Mutating a nanobody against uridine kinase

The target is uridine kinase from Actinomycetes: MEHPHRVVLLAGPSGSGKSYIAQQTGLPVLCLDDFYKDGDDPTLPQRNGQVDWESPQSWDALTAVETIARLARDGRADVPVYAIGADRRVATRPFDVDGSPLFVAEGIFAAEIVEECRRRGLLAGAYALRRPRGATFLRRLARDLAEQRKAPRVLVRRGVALLRAEPAVLRRQMGLGAEAARAREVLRRVAGLLAGHPHG

The starting nanobody, numbered sequentially like the target: EVQLVESGGGVVQPGGSLRLSCAASGSSIRNYLLAWYRQAPGKQRELVALILRDGTSASADSVKGRFTISRVNAKDTVYLQMNSLRPEDTALYYCYMLAAFTSRVEQYWGQGTLVTVSS

Modelled complex:
Amino acid sequence: MEHPHRVVLLAGPSGSGKSYIAQQTGLPVLCLDDFYKDGDDPTLPQRNGQVDWESPQSWDALTAVETIARLARDGRADVPVYAIGADRRVATRPFDVDGSPLFVAEGIFAAEIVEECRRRGLLAGAYALRRPRGATFLRRLARDLAEQRKAPRVLVRRGVALLRAEPAVLRRQMGLGAEAARAREVLRRVAGLLAGHPHG
Amino acid sequence: EVQLVESGGGVVQPGGSLRLSCAASGSSIRNYLLAWYRQAPGKQRELVALILRDGTSASADSVKGRFTISRVNAKDTVYLQMNSLRPEDTALYYCYMLAAFTSRVEQYWGQGTLVTVSS
């Protein structure tokens, strides 16, 4: 199964810098967060009477894989634009990867589609981005305090919760077939794939 | 309009070195993936080396360890340092850059600079 374009899937916990790292490649970047189900979708998972947006079942994996397949085959596809504040798709827009042998698809649920993308011959690589260590995390938290004017105790509590959740998120993503990697390693692997090395 | 202009090609003996330059005009290179390709007579164009936006680079196996790509964004210039040249490195060398914007890929090619390695 050989396609003119193949996908690099980039997963990782919230706050790991997935979008920034994807952009540093210079490749087309598909935002997988645009594939959430609409808020009135009857298949949405419920917890305590509310939609569980942290569940992979809140995310439309089938449409994501089909969109990636169209990009891999045709070099272009219409992709959804999702408005988090409205909990729904509000538009579609063209997305073009023609001229690039690879494109990156990044999102917290990217690992959920690794095996299907591999089975269909769409996959060039799959990575679970590890959170930056110590000082970088602290700088990001401090920036959030300055920009959003949140109480420091709220942001510290949120930061601790994110740090505690990371091992379980990474274990799940690795169990789904993504390779855990830090930012520099992801970039080296992508450059290697582009240079013709089979595993980066 | 965006243009890429290569320079630095020439004739060199086996084992020698050359440094190719590619100057971009009409756009900053900062947001682009940059690469060098080459095409020998009768052969298909092949990738030689590439460098990502952040400076991470890789080379094709045929030139690994001998060629080094680099970028100087402030000069809008990409370089290829070619060491330990062999007759099989004789080719027309092309500068290339690629970026993805909103709905399309932008890619640009230079016209090429000839490198000849012969005794």
């Amino acid at each position: 199964m050989e396609h003119p374009h193949r996908v690099v899937l980039l997963a990782g916990p919230s706050g790991s810098g997935k979008s920034y790292i994807a952009q540093q490649t210079g490749l087309p970047v598909l935002c997988l967060d645009d594939f959430y189900k609409d808020g009135d979708d009857p298949t949405l998972p419920q917890r305590n009477g509310q939609v569980d947006w942290e569940s992979p079942q809140s995310w439309d994996a089938l449409t994501a894989v089909e969109t990636i397949a169209r990009l891999a085959r045709d070099g272009r596809a219409d992709v959804p634009v999702y408005a988090i504040g409205a909990d729904r798709r509000v538009a579609t827009r063209p997305f073009d990867v023609d001229g690039s042998p690879l494109f990156v698809a990044e999102g917290i649920f990217a690992a959920e589609i690794v095996e299907e993308c591999r089975r269909r011959g769409l996959l060039a690589g799959a990575y679970a981005l590890r959170r930056p260590r110590g000082a970088t995390f602290l700088r990001r938290l401090a920036r959030d305090l300055a920009e959003q004017r949140k109480a420091p105790r709220v942001l510290v509590r949120r930061g601790v919760a994110l740090l505690r959740a990371e091992p379980a998120v990474l274990r799940r993503q690795m169990g789904l077939g993504a390779e855990a990697a830090r930012a520099r390693e992801v970039l080296r692997r992508v450059a290697g794939l582009l240079a013709g090395h089979p595993h980066g | 309009e965006v243009q890429l202009v290569e320079s630095g090609g020439g004739v060199v003996q086996p084992g020698g070195s050359l440094r190719l330059s590619c100057a971009a005009s009409g756009s900053s290179i900062r947001n682009y993936l940059l690469a060098w390709y080459r095409q020998a007579p009768g052969k298909q164009r092949e990738l030689v080396a590439l460098i990502l936006r952040d400076g991470t680079s890789a080379s094709a196996d045929s030139v690994k360890g001998r060629f080094t790509i680099s970028r100087v964004n402030a000069k809008d210039t990409v370089y290829l340092q070619m060491n330990s040249l062999r007759p099989e490195d004789t080719a027309l060398y092309y500068c290339y850059m690629l970026a993805a914007f909103t709905s399309r890929v932008e890619q640009y090619w230079g016209q090429g600079t000839l490198v000849t390695v012969s005794s």

Every structure and binding outcome here is a prediction, with no experimental measurement behind it.

The first mutant carries A58N and L98R. The binder's A58, in CDR2, rests against target A191, while L98, in CDR3, only grazes target G26, L27, G99 and S100. With these mutations, the complex is predicted to be far less stable. N58 adds target G192, A195 and a hydrogen bond to H197, and R98 bonds to the backbone of target V97. Nearby, however, binder Y96 loses its hydrogen bond to target G99, and binder V105 leaves target V97. A long, charged arginine may disturb how CDR3 sits, though neither mutation is tested alone. Both are dropped.

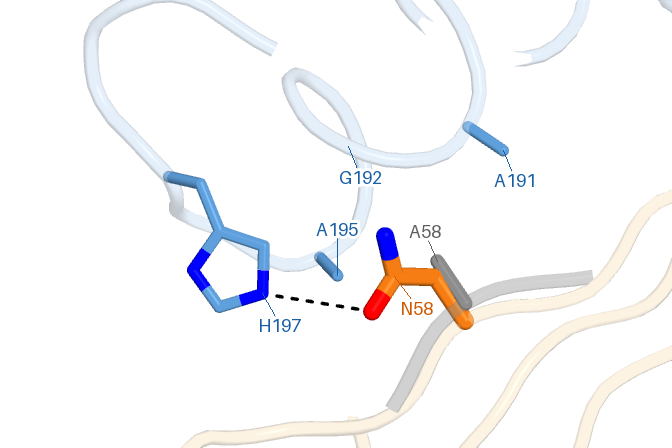
A58N beside target A191, G192, A195 and H197, with the old side chain gray, the new one orange and the target's residues blue. Each close-up shows one of several predicted models, with close polar atoms joined by dashes; the discussion ignores those that don't recur across predictions.

Next come T56S and R104D. Binder T56 lies against L187 and R188 on a target helix, and R104 brushes target D96. Relative to the parent sequence, still the starting design, predicted binding deteriorates sharply. No reliable pose emerges, so any explanation is a guess: serine lacks a methyl group that may help cover L187, and the new aspartate could repel D96.

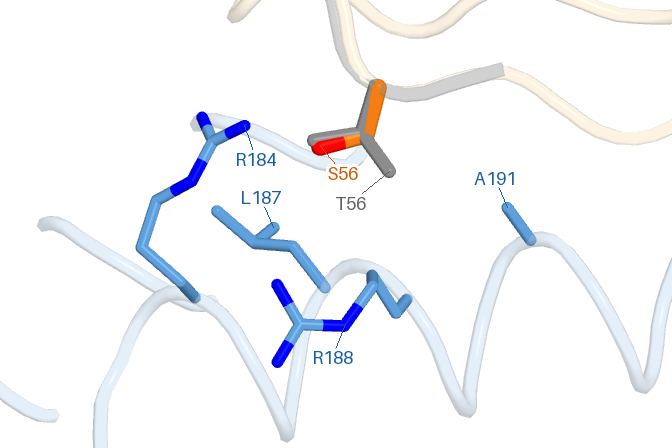
T56S overlaid on the parent's pose, near target R184, L187, R188 and A191.

Another mutant pairs L50K with S59V. Binder L50 sits on a hydrophobic patch formed by target A191, L194 and A195, and S59 hydrogen-bonds through its backbone to target H197. Carrying these mutations, the nanobody is expected to bind far worse than the parent sequence. It cannot be placed with confidence. Burying a lysine's charge against nonpolar side chains is a likely cost, although the valine may contribute.

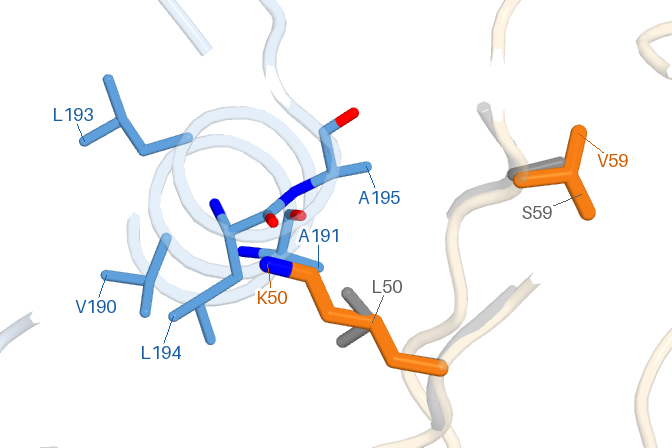
L50K and S59V overlaid on the parent's pose, near target A191, L194 and A195.

L52V and S59G both shrink CDR2 residues. Binder L52 bridges two target helices, touching T25 on one and L187 and A191 on the other, while S59 holds its backbone bond to target H197. The computed call is far worse, with no dependable pose. Valine may be too short to span the helices, and glycine may loosen the backbone facing H197.

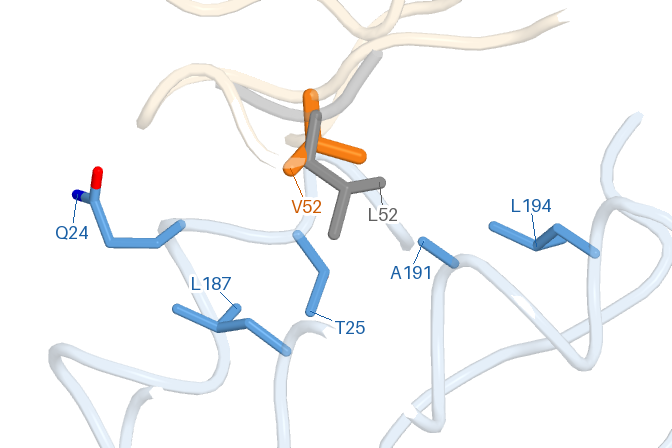
L52V overlaid on the parent's pose, among target Q24, T25, L187, A191 and L194.

L33A and V105F change separate binder loops. L33, in CDR1, lightly touches target T25, G26, L27 and L194, and V105, in CDR3, leans on target V97. If the binder takes on both, the modelled complex becomes much less stable. Its geometry is uncertain, but alanine could leave a cavity, and phenylalanine could be too bulky beside the target loop.

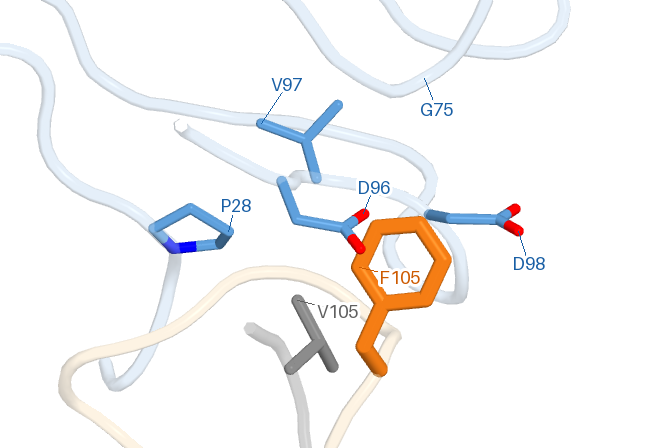
V105F overlaid on the parent's pose, near target P28, D96, V97 and D98.

L52F and R53E alter neighbors in CDR2. Beside the bridging L52, binder R53 touches target Q23, Q24 and G26 and hydrogen-bonds to the backbones of Q23 and Q24. Against the parent sequence, predicted binding falls steeply, and no convincing pose is found. The ring may crowd the space between the helices, and glutamate's side chain cannot donate a hydrogen bond to a backbone carbonyl as arginine's can.

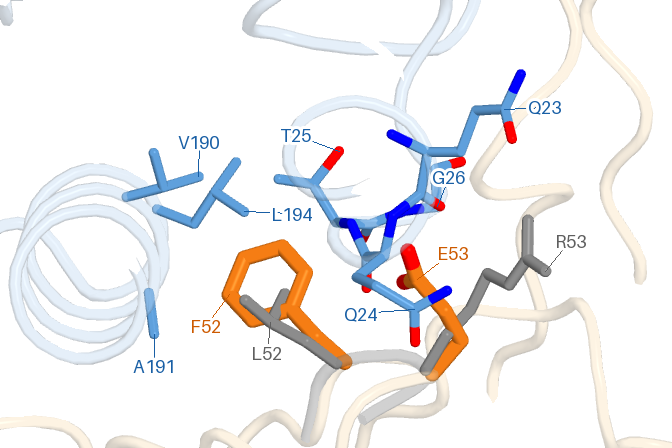
R53E and L52F overlaid on the parent's pose, near target Q23, Q24, T25, G26 and A191.

L98F and S103G both fall in CDR3. Binder L98 skims target G26, L27, G99 and S100, and S103 only just reaches target D96. This mutant is predicted to bind better, and it becomes the parent sequence. F98 settles against target P28, G99 and S100, G103 brushes target R93 and P94, and binder V105 shifts from target V97 to D96. A flat ring plausibly suits a surface of proline and exposed backbone, while glycine may let the loop bend more easily. Either could account for the gain.

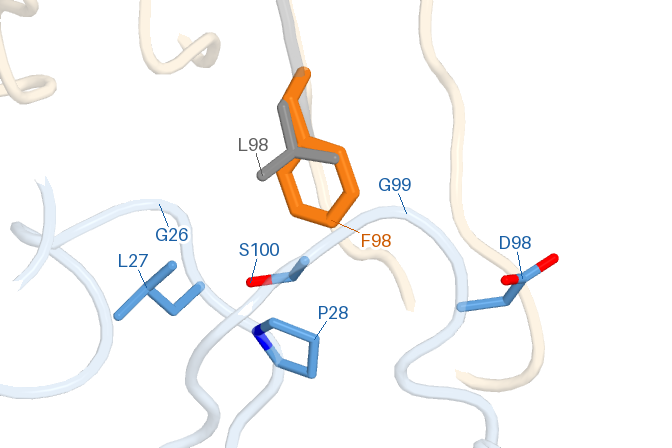
L98F beside target G26, L27, P28, D98, G99 and S100.

On this background, A100L and V105I enlarge the binder side chains that touch target P28 and D96, respectively. The prediction comes out far worse. With no trustworthy pose, there are no new contacts to read, but CDR3 may lie too close to the target to accept extra bulk at one or both positions.

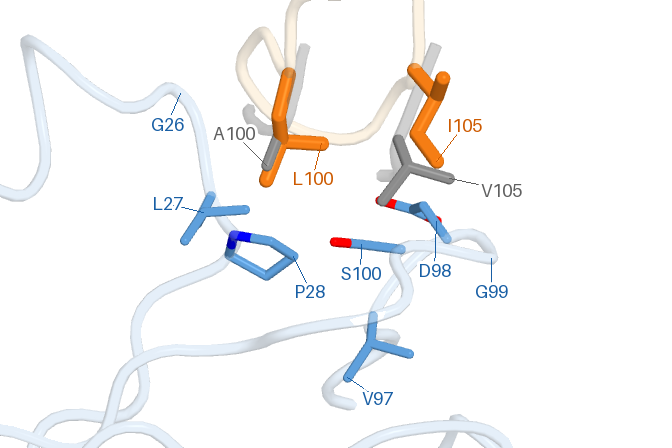
A100L and V105I near target L27, P28, V97, D98 and G99.

Y96L and F98M replace aromatic residues in the binder. Y96 hydrogen-bonds to the backbone of target G99, and F98 covers target P28, G99 and S100. With both mutations, the complex is predicted to be about as stable as before, and the parent sequence stays. L96 makes no lasting contact, while M98 meets target L27 and S100. Binder G103 gains a backbone bond with target D96, and V105 moves onto target P28 and V97. These adjustments may offset the loss of the tyrosine's bond.

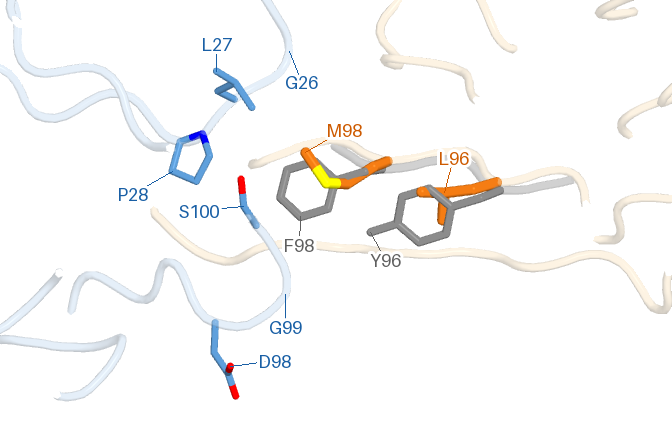
F98M and Y96L beside target L27, P28, G99 and S100.

The next mutant introduces serines, D54S and A100S. Binder D54 touches target Q24, and A100 touches target P28. Relative to the parent sequence, predicted binding improves, and both mutations are carried forward. S54 forms a backbone-to-backbone hydrogen bond with target Q24 and reaches L187, while the binder's S100 stays on P28. Binder G103 gains a backbone bond with target D96 and V105 adds target V97, although R53 gives up its bond to target Q23 and its contact with G26. Small, neutral side chains may let both loops sit closer, but the credit belongs to the pair.

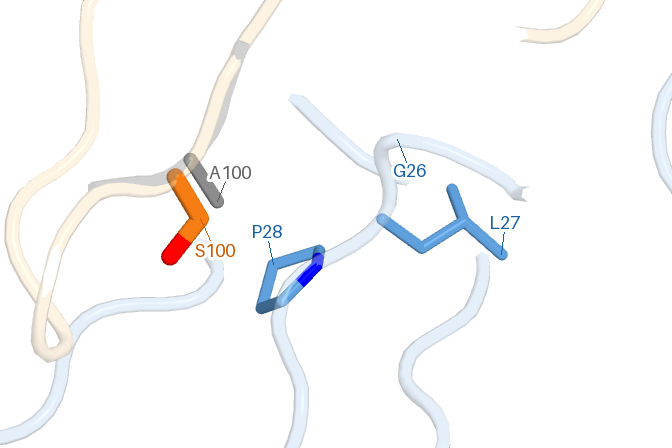
A100S beside target G26, L27 and P28.

S54D and A58N follow. Binder S54 contacts target Q24 and L187, and A58 contacts target A191. The computed verdict is no real difference, so neither is kept. D54 loses the backbone bond to Q24, but binder R53 regains target Q23 and G26, and N58 spreads over target A191, G192 and A195. Gains and losses may cancel. Since N58 is tolerated here, L98R looks the likelier cause of the first mutant's decline.

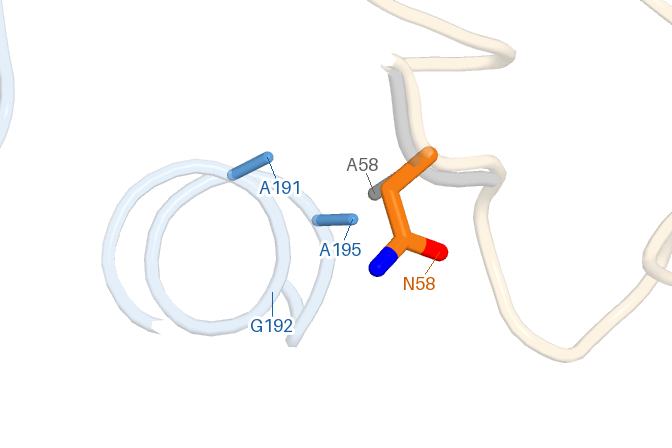
A58N beside target A191, G192 and A195.

L52R and V105A change the binder leucine lying between target T25, L187 and A191 and the valine lying against target D96 and V97. Given these mutations, the complex is expected to be far less stable, and the binder finds no well-defined position. Arginine would bring charge into a mostly nonpolar site, and alanine would cover less of the target loop. Smaller, aromatic and charged replacements for L52 have now all fared badly, which suggests a close fit for leucine, though each came with another mutation.

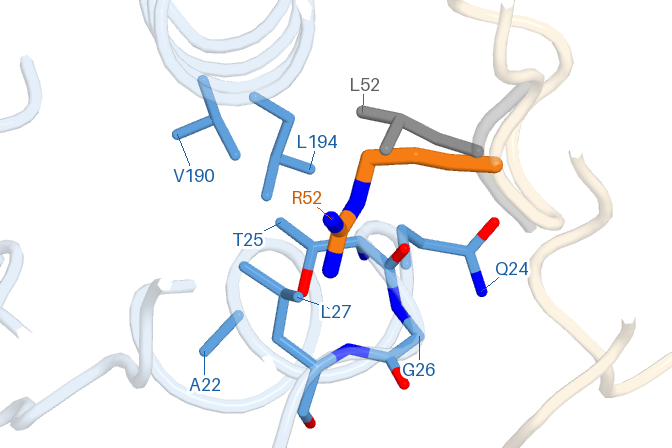
L52R overlaid on the parent's pose, near target Q24, T25, L27, V190 and L194.

S54D returns, this time with V105F. In the parent sequence, S54 bonds to target Q24, and V105 rests on target D96 and V97. The resulting nanobody is predicted to bind far worse. D54 again lacks the backbone bond. F105 touches target D96, D98 and G99, but the hydrogen bonds from binder Y96 to target G99 and from binder G103 to target D96 disappear. Because S54D was tolerated alongside A58N, the ring is the stronger suspect, perhaps wedging CDR3 away from the target's backbone.

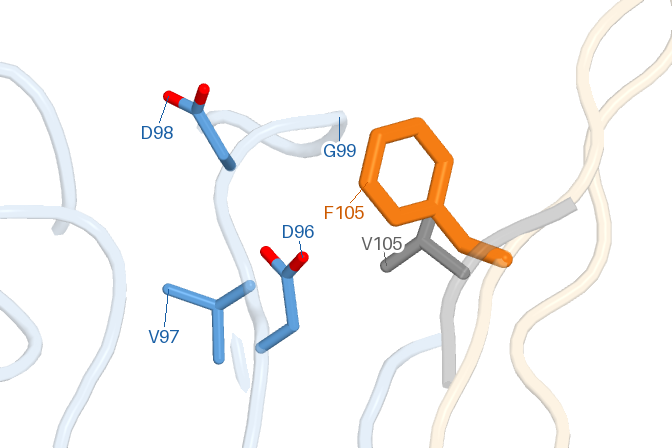
V105F beside target D96, V97, D98 and G99.

T56I comes with T102G. Binder T56 touches target L187, and T102 makes only glancing contact with target R93. The prediction is about the same, and the parent sequence is retained. I56 extends across target R184, L187 and R188, while binder S54 loses L187 and R53 regains target G26. The wider contact brings no evident gain, and the structure does not clearly show why.

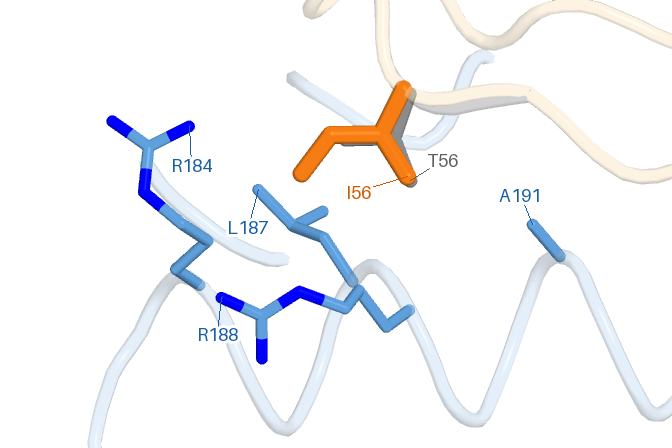
T56I beside target R184, L187, R188 and A191.

S54K and F98L replace the binder serine next to target Q24 and L187 and the ring over target P28, G99 and S100. With this pair, the modelled complex is far less stable and has no reliable arrangement. Leucine at 98 allowed a defined pose in the starting design, so its return may be only part of the explanation. Lysine could be too long for a site that accepts serine and aspartate, or be repelled by arginines on the nearby target helix.

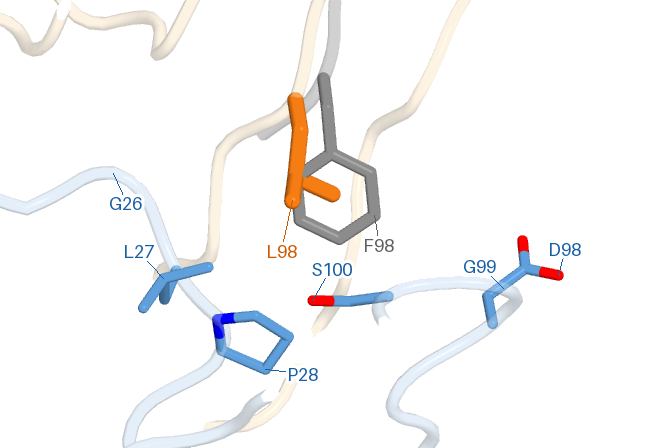
F98L overlaid on the parent's pose, near target L27, P28, G99 and S100.

T102G is also tried with E106L. Binder T102 grazes target R93, and E106 has no persistent contact with the target. Compared with the parent sequence, predicted binding is essentially unchanged, and neither mutation is adopted. G102 still only brushes R93 and L106 finds no steady partner, so both positions probably lie outside the working interface.

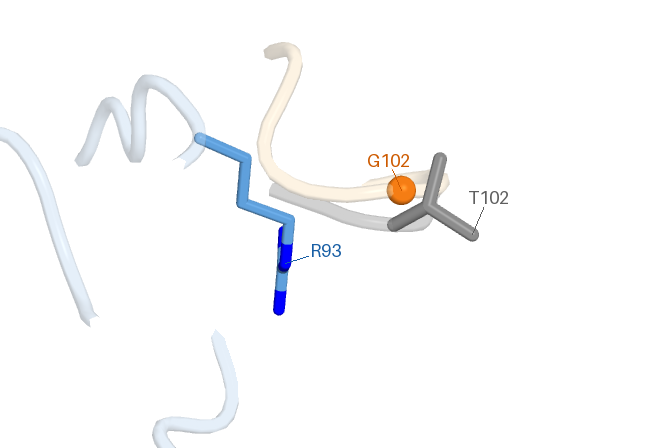
T102G beside target R93.

The best design overall carries D54S, L98F, A100S and S103G. It has a confidently modelled interface and is predicted to bind far better than the starting nanobody: EVQLVESGGGVVQPGGSLRLSCAASGSSIRNYLLAWYRQAPGKQRELVALILRSGTSASADSVKGRFTISRVNAKDTVYLQMNSLRPEDTALYYCYMFASFTGRVEQYWGQGTLVTVSS

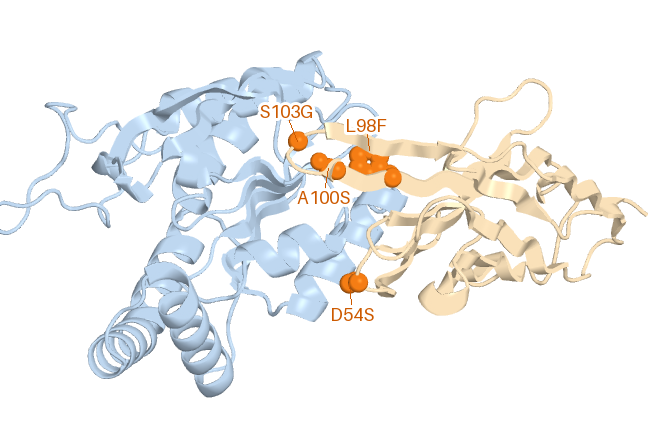
The whole final complex, with the target pale blue, the binder pale orange and the side chains that differ from the start as orange spheres.

The predictions favor a binder that covers the target's helices with nonpolar side chains and meets its exposed backbone with hydrogen bonds. Binder L47, L50, L52, T56 and A58 cover the surface formed by target T25, L187, A191, L194 and A195, with leucine favored at 50 and 52 and some latitude at 56 and 58. Binder R53 and a short residue at 54, serine in the best design, lie against target Q24, while S59 and D61 bond to target H197.

In CDR3, the predictions favor phenylalanine or methionine at binder position 98, a small residue at 100 against target P28, glycine at 103 beside the backbone of target D96, and valine at 105. Binder positions 102 and 106 appear permissive, and Y96 can be replaced in at least one setting. Because mutations always came in pairs, these preferences remain inferences. They argue against positive charge at binder positions 50, 52, 54 and 98, negative charge at 53 and 104, extra bulk at 100, and any change of size at 52 or 105.